Q: What is the target, and where is the site?

A: It is a SpoVG family protein from Devosia, possibly just one domain. The site spans a helical face and neighboring strands and loops.

Q: Here are the sequences.

Target: MRVIQTHLMAPSGHRTGHTCLGFFDLELSSNVRLYKIALLRMRDGRFRSVAPYAGKNLAATFSPALAERITALALDAFGEHAHAA

Starting antibody Fv: VH: DVQLQESGPSLVKPSQTLSLTCSVTGDSVKSGLWSWIRKFPGNRLEYMGYVFYDNIRFYNPSLKSRISITRDTSKNQYYLDLNSVTTEDTATYYCANFSGKYWGQGTLVTVSA VL: DIVLTQSPATLSVTPGNSVSLSCRASQSVYDLLHWYQQKSHESPRLLIKFVDERLSGIPSRFSGSGSGTDFTLSINSVETEDFGMYFCQQRRGNDLTFGGGTKLEIK

Predicted starting complex, target first:
């Protein structure tokens, strides 16, 4: 599992009071890539990763353990010079 | 290659502010998370905090209002300010990127009258 | 707060023998557990991230295992360059913490 690319953007307000910091693309496995996962900063200062919407629903949701791992990988990758392809 | 280098005073008096600079080459402090860690006598490591783009920060609760971590993107540097120091703040101070892949060499700061 | 307890505090070993270093978390950290080496007068060096993923350039004699609260760093056939301090670190949430360390020393 690895982050493919990251896209930092100016922080913007969120409907829940969280801040979107940018997006990243993730190779979940050799057979699955997820695109445009949002990196959020929560009100309590924690980070969270959220898949894009497909219509009214999220395109994916993550178990707690996987969500923590994905977020940790994203934070590492934002320090690694990843950028939009 | 990414390199980090700490600089600042090696001796600080109690009640003063400890101020350190981390100079970064081979990467930009504009993006990513940039950390300060310290090692006390007796080999205990403490994560002090980080700074991220747009002044997003985390500070270890044990350091509360005493700590400030800032950056200057035009100089490609980031900074540690620790207020109201005591002898218990004597440690080797490291700057590092968030992943822990790159560390400065460390600088010993002694707090003594 | 998540407390990491490393044991033993000191481990004496003859080069060529194998060792295991323990890190126990006070609550689950999932697989967000990393291992650092620090030799005398050097900065910490990240060896293994996410329990078992060696960084590039780390010798294959280093390996990690565990999950949740119990983690192990193993060194097969210890070499003289391996002596020093070993720290675990967890990164679950905002409370990033280190273990107290294990000193690996020559017997």
């Amino acid at each position: 599992m690895r982050v493919i690319q990251t896209h930092l953007m100016a922080p913007s307000g969120h409907r829940t009071g969280h801040t979107c910091l940018g997006f990243f693309d993730l190779e979940l496995s050799s057979n699955v890539r997820l695109y445009k996962i949002a990196l959020l900063r929560m009100r309590d200062g924690r980070f969270r990763s959220v898949a894009p919407y497909a219509g009214k629903n999220l395109a994916a949701t993550f178990s707690p353990a996987l969500a923590e791992r994905i977020t940790a990988l994203a934070l590492d990758a934002f320090g690694e010079h990843a950028h939009a392809a | 290659d990414v390199q980090l280098q700490e600089s600042g005073p090696s001796l600080v008096k109690p009640s003063q502010t400890l101020s350190l600079t981390c100079s970064v080459t081979g990467d930009s402090v504009k993006s990513g998370l940039w950390s300060w860690i310290r090692k006390f006598p007796g080999n205990r490591l403490e994560y002090m905090g980080y700074v991220f783009y747009d002044n997003i920060r985390f500070y270890n609760p044990s350091l509360k209002s005493r700590i400030s971590i800032t950056r200057d993107t035009s100089k490609n540097q980031y900074y540690l300010d620790l207020n109201s120091v005591t002898t218990e703040d004597t440690a080797t101070y490291y700057c590092a990127n968030f992943s822990g892949k790159y560390w400065g060499q460390g600088t010993l700061v002694t707090v003594s009258a | 707060d998540i407390v990491l307890t490393q044991s033993p505090a000191t481990l004496s070993v003859t080069p060529g023998n194998s060792v295991s270093l323990s890190c126990r978390a006070s609550q689950s950290v999932y697989d967000l557990l990393h291992w650092y080496q620090q030799k005398s007068h050097e900065s910490p060096r990240l060896l293994i991230k996410f329990v078992d993923e060696r960084l590039s350039g780390i010798p294959s004699r280093f390996s990690g295992s565990g999950s949740g609260t119990d983690f192990t760093l193993s060194i097969n056939s210890v070499e003289t360059e391996d002596f020093g301090m070993y720290f675990c670190q967890q990164r679950r949430g905002n409370d990033l913490t280190f273990g107290g360390g294990t000193k690996l020393e020559i017997k």

How should I read your answers?

A: All structures and binding effects come from computation rather than measurement. Numbering is sequential along each chain. Antibody residues are marked heavy or light, and unmarked ones are the target's. Each mutant is compared with the baseline, the best design so far.

Q: What does heavy S31Y do? This CDR-H1 serine only grazes Leu8 and Phe78.

A: It is predicted to improve binding and becomes the baseline. The tyrosine rests against Leu8, probably covering nonpolar surface that serine can hardly reach.

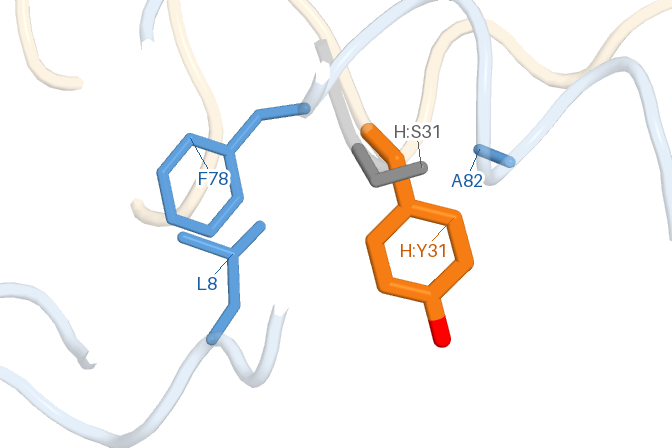
Heavy S31Y near Leu8, Phe78 and Ala82, with the old side chain gray, the new one orange and target residues blue. Only one of the repeated predictions is pictured each time, with dashes for its possible hydrogen bonds; the text goes by what most predictions agree on, which may be fewer bonds.

Q: And heavy G32I + light L32N? The glycine brushes Phe78 and Gly79, while the CDR-L1 leucine lies against Glu68 and Arg69.

A: This mutant is predicted to impair binding greatly. Isoleucine meets Gly79 and His81, but asparagine only skims Ala72. Losing leucine's nonpolar contact with the helix may matter, though the replacements aren't separated.

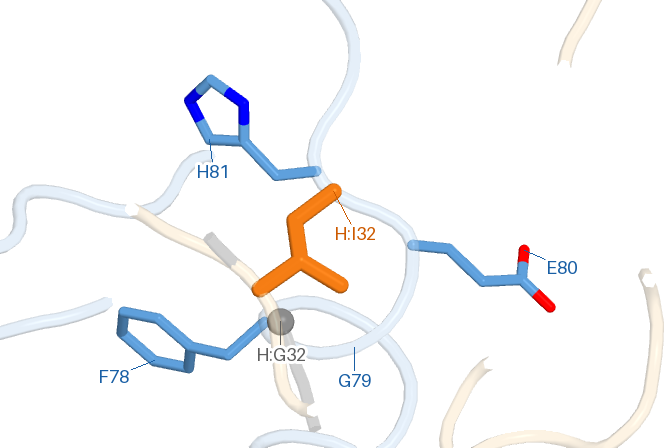
Heavy G32I beside Phe78, Gly79, Glu80 and His81.

Q: What about light Y30T + F50E? The tyrosine covers Pro64, Ala65 and Glu68, and the CDR-L2 phenylalanine covers Arg69, Ala72 and Leu73.

A: Predicted binding is severely impaired, and no reliable pose emerges. Removing both rings plausibly strips away much of the helix's nonpolar cover.

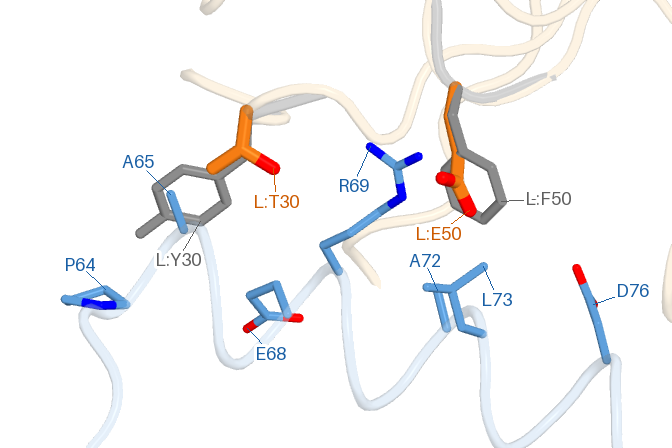
Light Y30T + F50E laid onto the earlier pose, along the helix from Pro64 to Asp76.

Q: How does heavy G32T + D54G fare? The glycine lightly touches Phe78 and Gly79, and the CDR-H2 aspartate sits against Pro11.

A: Binding is predicted to stay about the same, so the baseline stands. Threonine contacts Gly79, while the new glycine nearly loses Pro11. The effects may be small or may cancel.

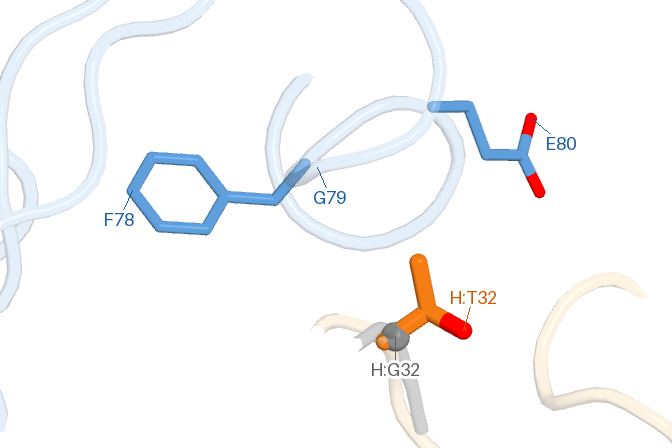
Heavy G32T near Phe78, Gly79 and Glu80.

Q: Take heavy D27L + light N94H. The aspartate grazes Gly79, and the CDR-L3 asparagine brushes Gly45, Arg46 and Phe47.

A: Little change is predicted. Leucine meets Glu80, histidine meets Arg46, and heavy Gly26 and Ser28 gain backbone hydrogen bonds. Those gains may be offset as heavy Tyr53 loses its bond to Leu21 and heavy Asp54 leaves Pro11.

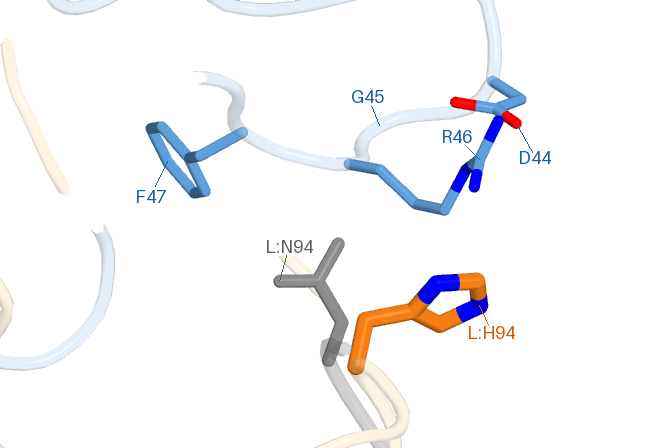
Light N94H beside Asp44, Gly45, Arg46 and Phe47.

Q: What follows from heavy S99F + light R91Q? The CDR-H3 serine touches Asp76, and the CDR-L3 arginine forms a salt bridge with it.

A: The pair is predicted to impair binding sharply. Phenylalanine still contacts Asp76, while glutamine lies against Ala72. The acid probably suffers from losing its positive partner while facing a nonpolar ring.

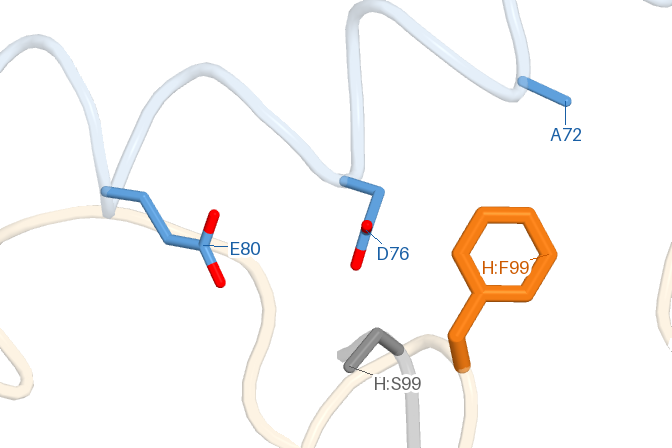
Heavy S99F near Ala72, Asp76 and Glu80.

Q: And heavy Y31N + Y53W? Both tyrosines touch Leu8. Heavy Tyr53 also contacts Pro11 and Leu21 and hydrogen-bonds to the backbone of Met9 and Leu21.

A: A large impairment of binding is predicted, with no dependable pose. Tryptophan lacks tyrosine's hydroxyl, which could matter, but this mutant can't apportion the loss.

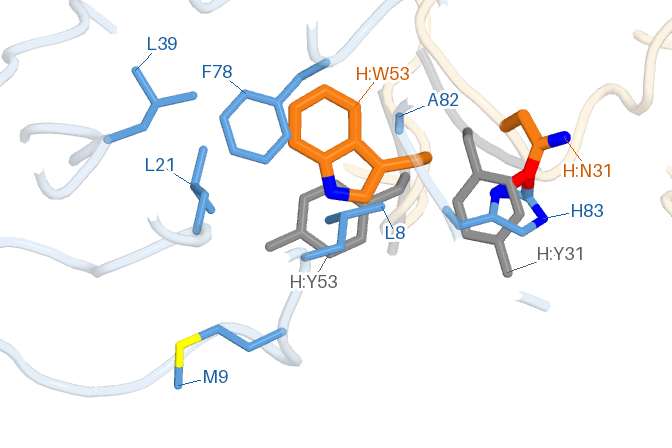
Heavy Y31N + Y53W, with target residues including Leu8, Met9, Leu21 and Phe78.

Q: What about heavy F52W + F98Y? The first phenylalanine, in CDR-H2, touches Leu8 and Phe47. The second, in CDR-H3, touches Leu75.

A: Together they are predicted to improve binding, and both enter the baseline. Tryptophan spans Leu8, Leu21, Leu39, Phe47, Leu75 and Phe78, tyrosine keeps Leu75, and heavy Ser99 gains a hydrogen bond to Glu80. The larger ring likely fills a hydrophobic pocket better, though its share isn't isolated.

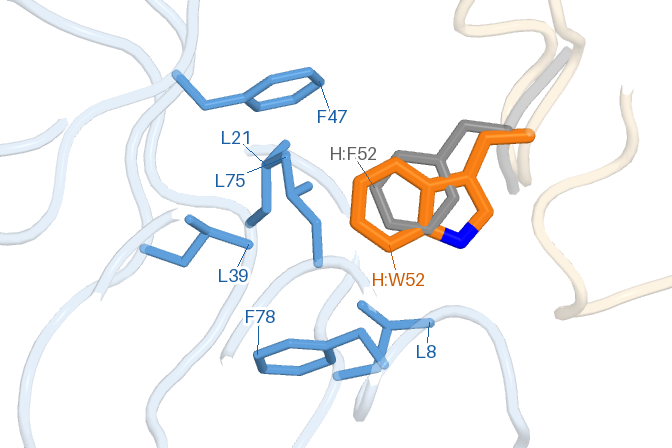
Heavy F52W among Leu8, Leu21, Leu39, Phe47, Leu75 and Phe78.

Q: How about light L32F + R92I? The leucine contacts Glu68 and Arg69, and the arginine just reaches Glu68.

A: These are predicted to impair binding heavily. Phenylalanine lies on Arg69, Ala72 and Leu73, and isoleucine on Glu68. Light Tyr30 leaves Ala65 and light Asp31 packs less against Arg69, suggesting that the new shapes disturb the fit along the helix.

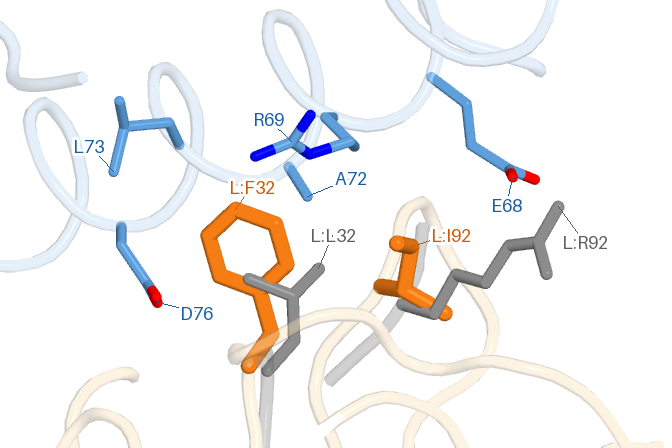
Light L32F + R92I near Glu68, Arg69, Ala72 and Leu73, with the old binder laid onto the new pose.

Q: What does heavy Y53W do alone? The tyrosine nestles among Leu8, Met9, Pro11 and Leu21, with its hydrogen bonds to the target backbone.

A: By itself it is predicted to impair binding greatly. Tryptophan keeps those neighbors and adds Ala10, but the hydrogen bonds vanish. Extra packing apparently can't substitute for them.

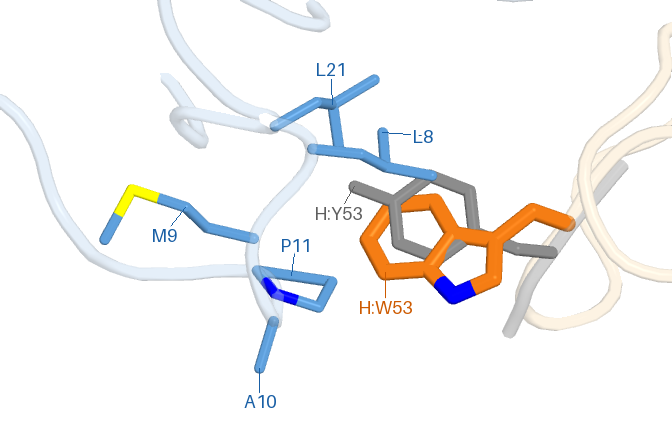
Heavy Y53W against Leu8, Met9, Ala10, Pro11 and Leu21.

Q: And heavy Y31S + light E53W? The tyrosine rests on Leu8, and the CDR-L2 glutamate forms a salt bridge with Arg69.

A: This mutant is predicted to impair binding. Serine only brushes Phe78, and tryptophan trades the salt bridge for contact with Leu73. Undoing the earlier tyrosine gain probably contributes, and the lost charge pair may too.

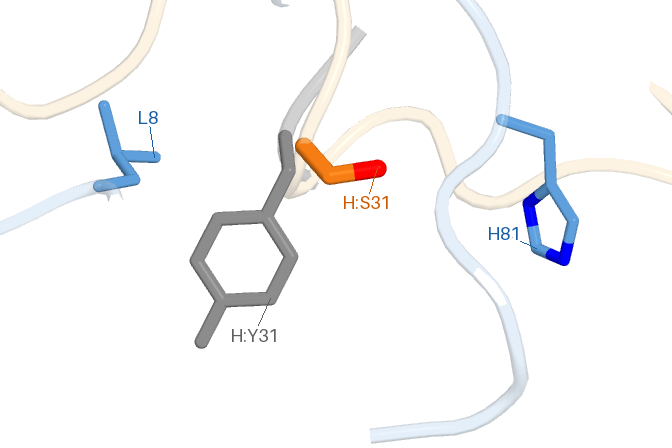
Heavy Y31S near Leu8 and His81.

Q: What happens with heavy R57K? This CDR-H2 arginine hydrogen-bonds to Arg41 through its own backbone.

A: Predicted binding holds steady, as does the baseline. Lysine keeps the bond, as expected for a main-chain interaction. Heavy Leu33 gains a backbone bond to Gly79 without evident benefit.

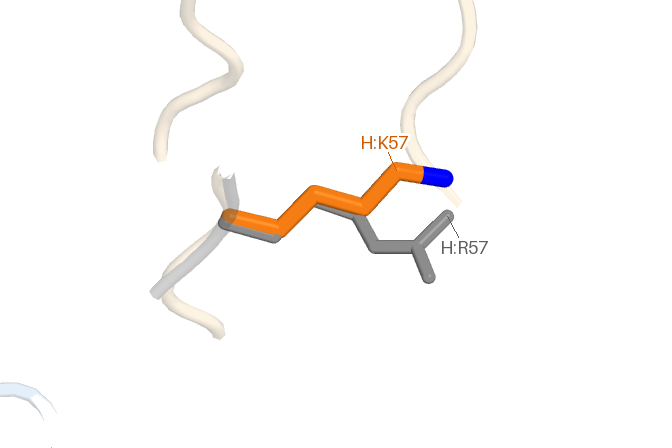
Heavy R57K, with no target residue close enough to draw.

Q: Consider heavy D54A + light R92K. The aspartate sits on Pro11, and the arginine grazes Glu68.

A: The combination is predicted to improve binding and becomes the baseline. Alanine keeps Pro11, while lysine makes no consistent contact. A methyl may suit proline's nonpolar ring better than a charge does, but the contacts don't settle which replacement helps.

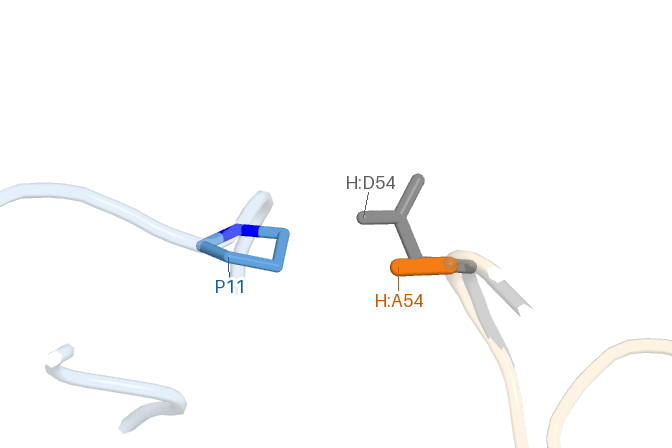
Heavy D54A beside Pro11.

Q: What about heavy K101R + light Y30F? The CDR-H3 lysine hardly reaches Glu80, and the tyrosine covers Ala65 and Glu68.

A: Binding is predicted to be essentially unchanged, so neither is kept. Both new residues repeat the old contacts, suggesting that light Tyr30's hydroxyl is dispensable.

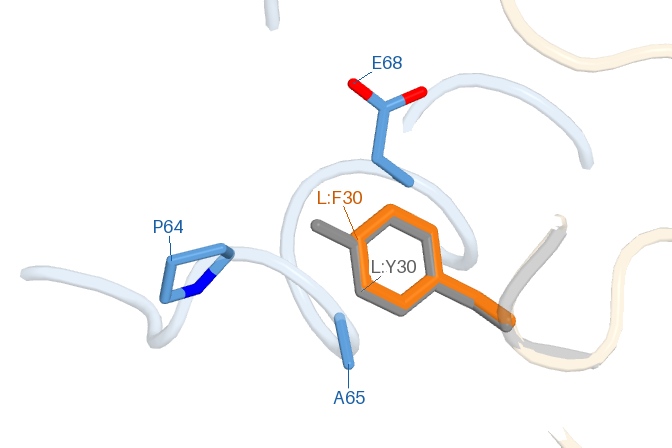
Light Y30F near Pro64, Ala65 and Glu68.

Q: And light L32K + N94Q? The leucine lies on Glu68 and Arg69, and the asparagine hydrogen-bonds to Gly45's backbone.

A: They are predicted to impair binding severely. Glutamine keeps the bond and adds Phe47, but lysine shifts to Ala72. Light Phe50 loses Arg69, and heavy Tyr50 loses Phe47. A positive charge near Arg69 may unsettle the pose.

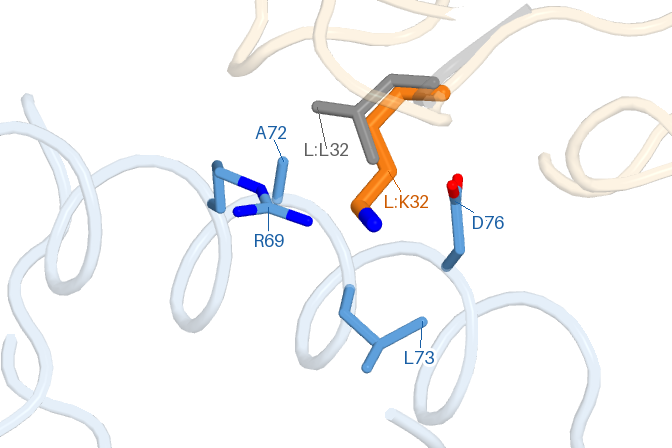
Light L32K near Arg69, Ala72, Leu73 and Asp76, with the old binder laid onto the new pose.

Q: How does heavy Y31N + L33I fare? The tyrosine contacts Leu8 and Ala82, and the CDR-H1 leucine skims Leu75 and Gly79.

A: The prediction barely moves, and the baseline stays. Asparagine only brushes the stretch from Phe78 to Ala82, and heavy Tyr50 loses Phe47. Isoleucine packs against Gly79 and forms a backbone hydrogen bond with it, perhaps compensating.

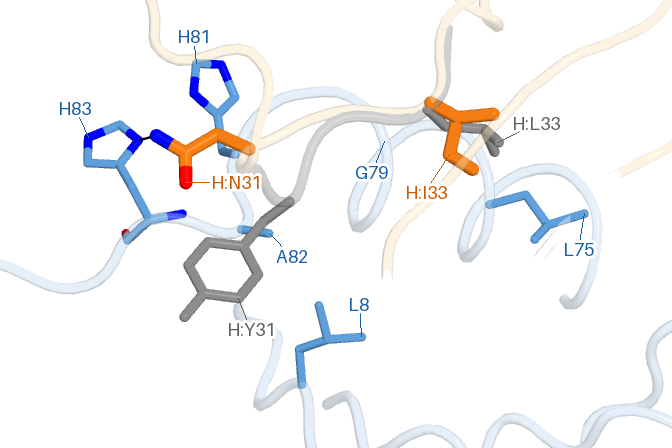
Heavy Y31N + L33I, with target residues including Leu8, Leu75, Gly79 and Ala82.

Q: Which design is best overall?

A: The one carrying heavy S31Y + F52W + D54A + F98Y and light R92K. Its modelled interface is confident, and it is predicted to improve binding greatly over the start.

Final sequence: VH: DVQLQESGPSLVKPSQTLSLTCSVTGDSVKYGLWSWIRKFPGNRLEYMGYVWYANIRFYNPSLKSRISITRDTSKNQYYLDLNSVTTEDTATYYCANYSGKYWGQGTLVTVSA VL: DIVLTQSPATLSVTPGNSVSLSCRASQSVYDLLHWYQQKSHESPRLLIKFVDERLSGIPSRFSGSGSGTDFTLSINSVETEDFGMYFCQQRKGNDLTFGGGTKLEIK

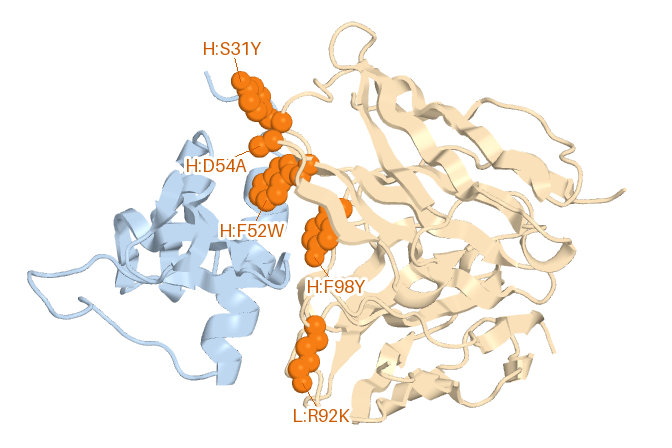
The final complex, with the target pale blue, the binder pale orange and side chains that differ from the start as orange spheres.

Q: What does this target want from a binder?

A: On the heavy chain, the predictions favor aromatics against the hydrophobic patch: tryptophan at 52 in the pocket, paired with tyrosine at 98 on Leu75. Tyrosine at 53 supplies hydrogen bonds to the target backbone that tryptophan loses. Tyrosine at 31 does better than serine, though it isn't indispensable, and alanine at 54 appears to suit Pro11.

On the light chain, they favor rings at 30 and 50 and leucine at 32 along the helix, with Asp31 and Glu53 facing the target's Arg69 and Arg91 facing its Asp76. They argue against giving up salt bridges for packing, putting a bulky ring at heavy 99, or making light 32 polar, charged or aromatic, although all that evidence comes from paired replacements.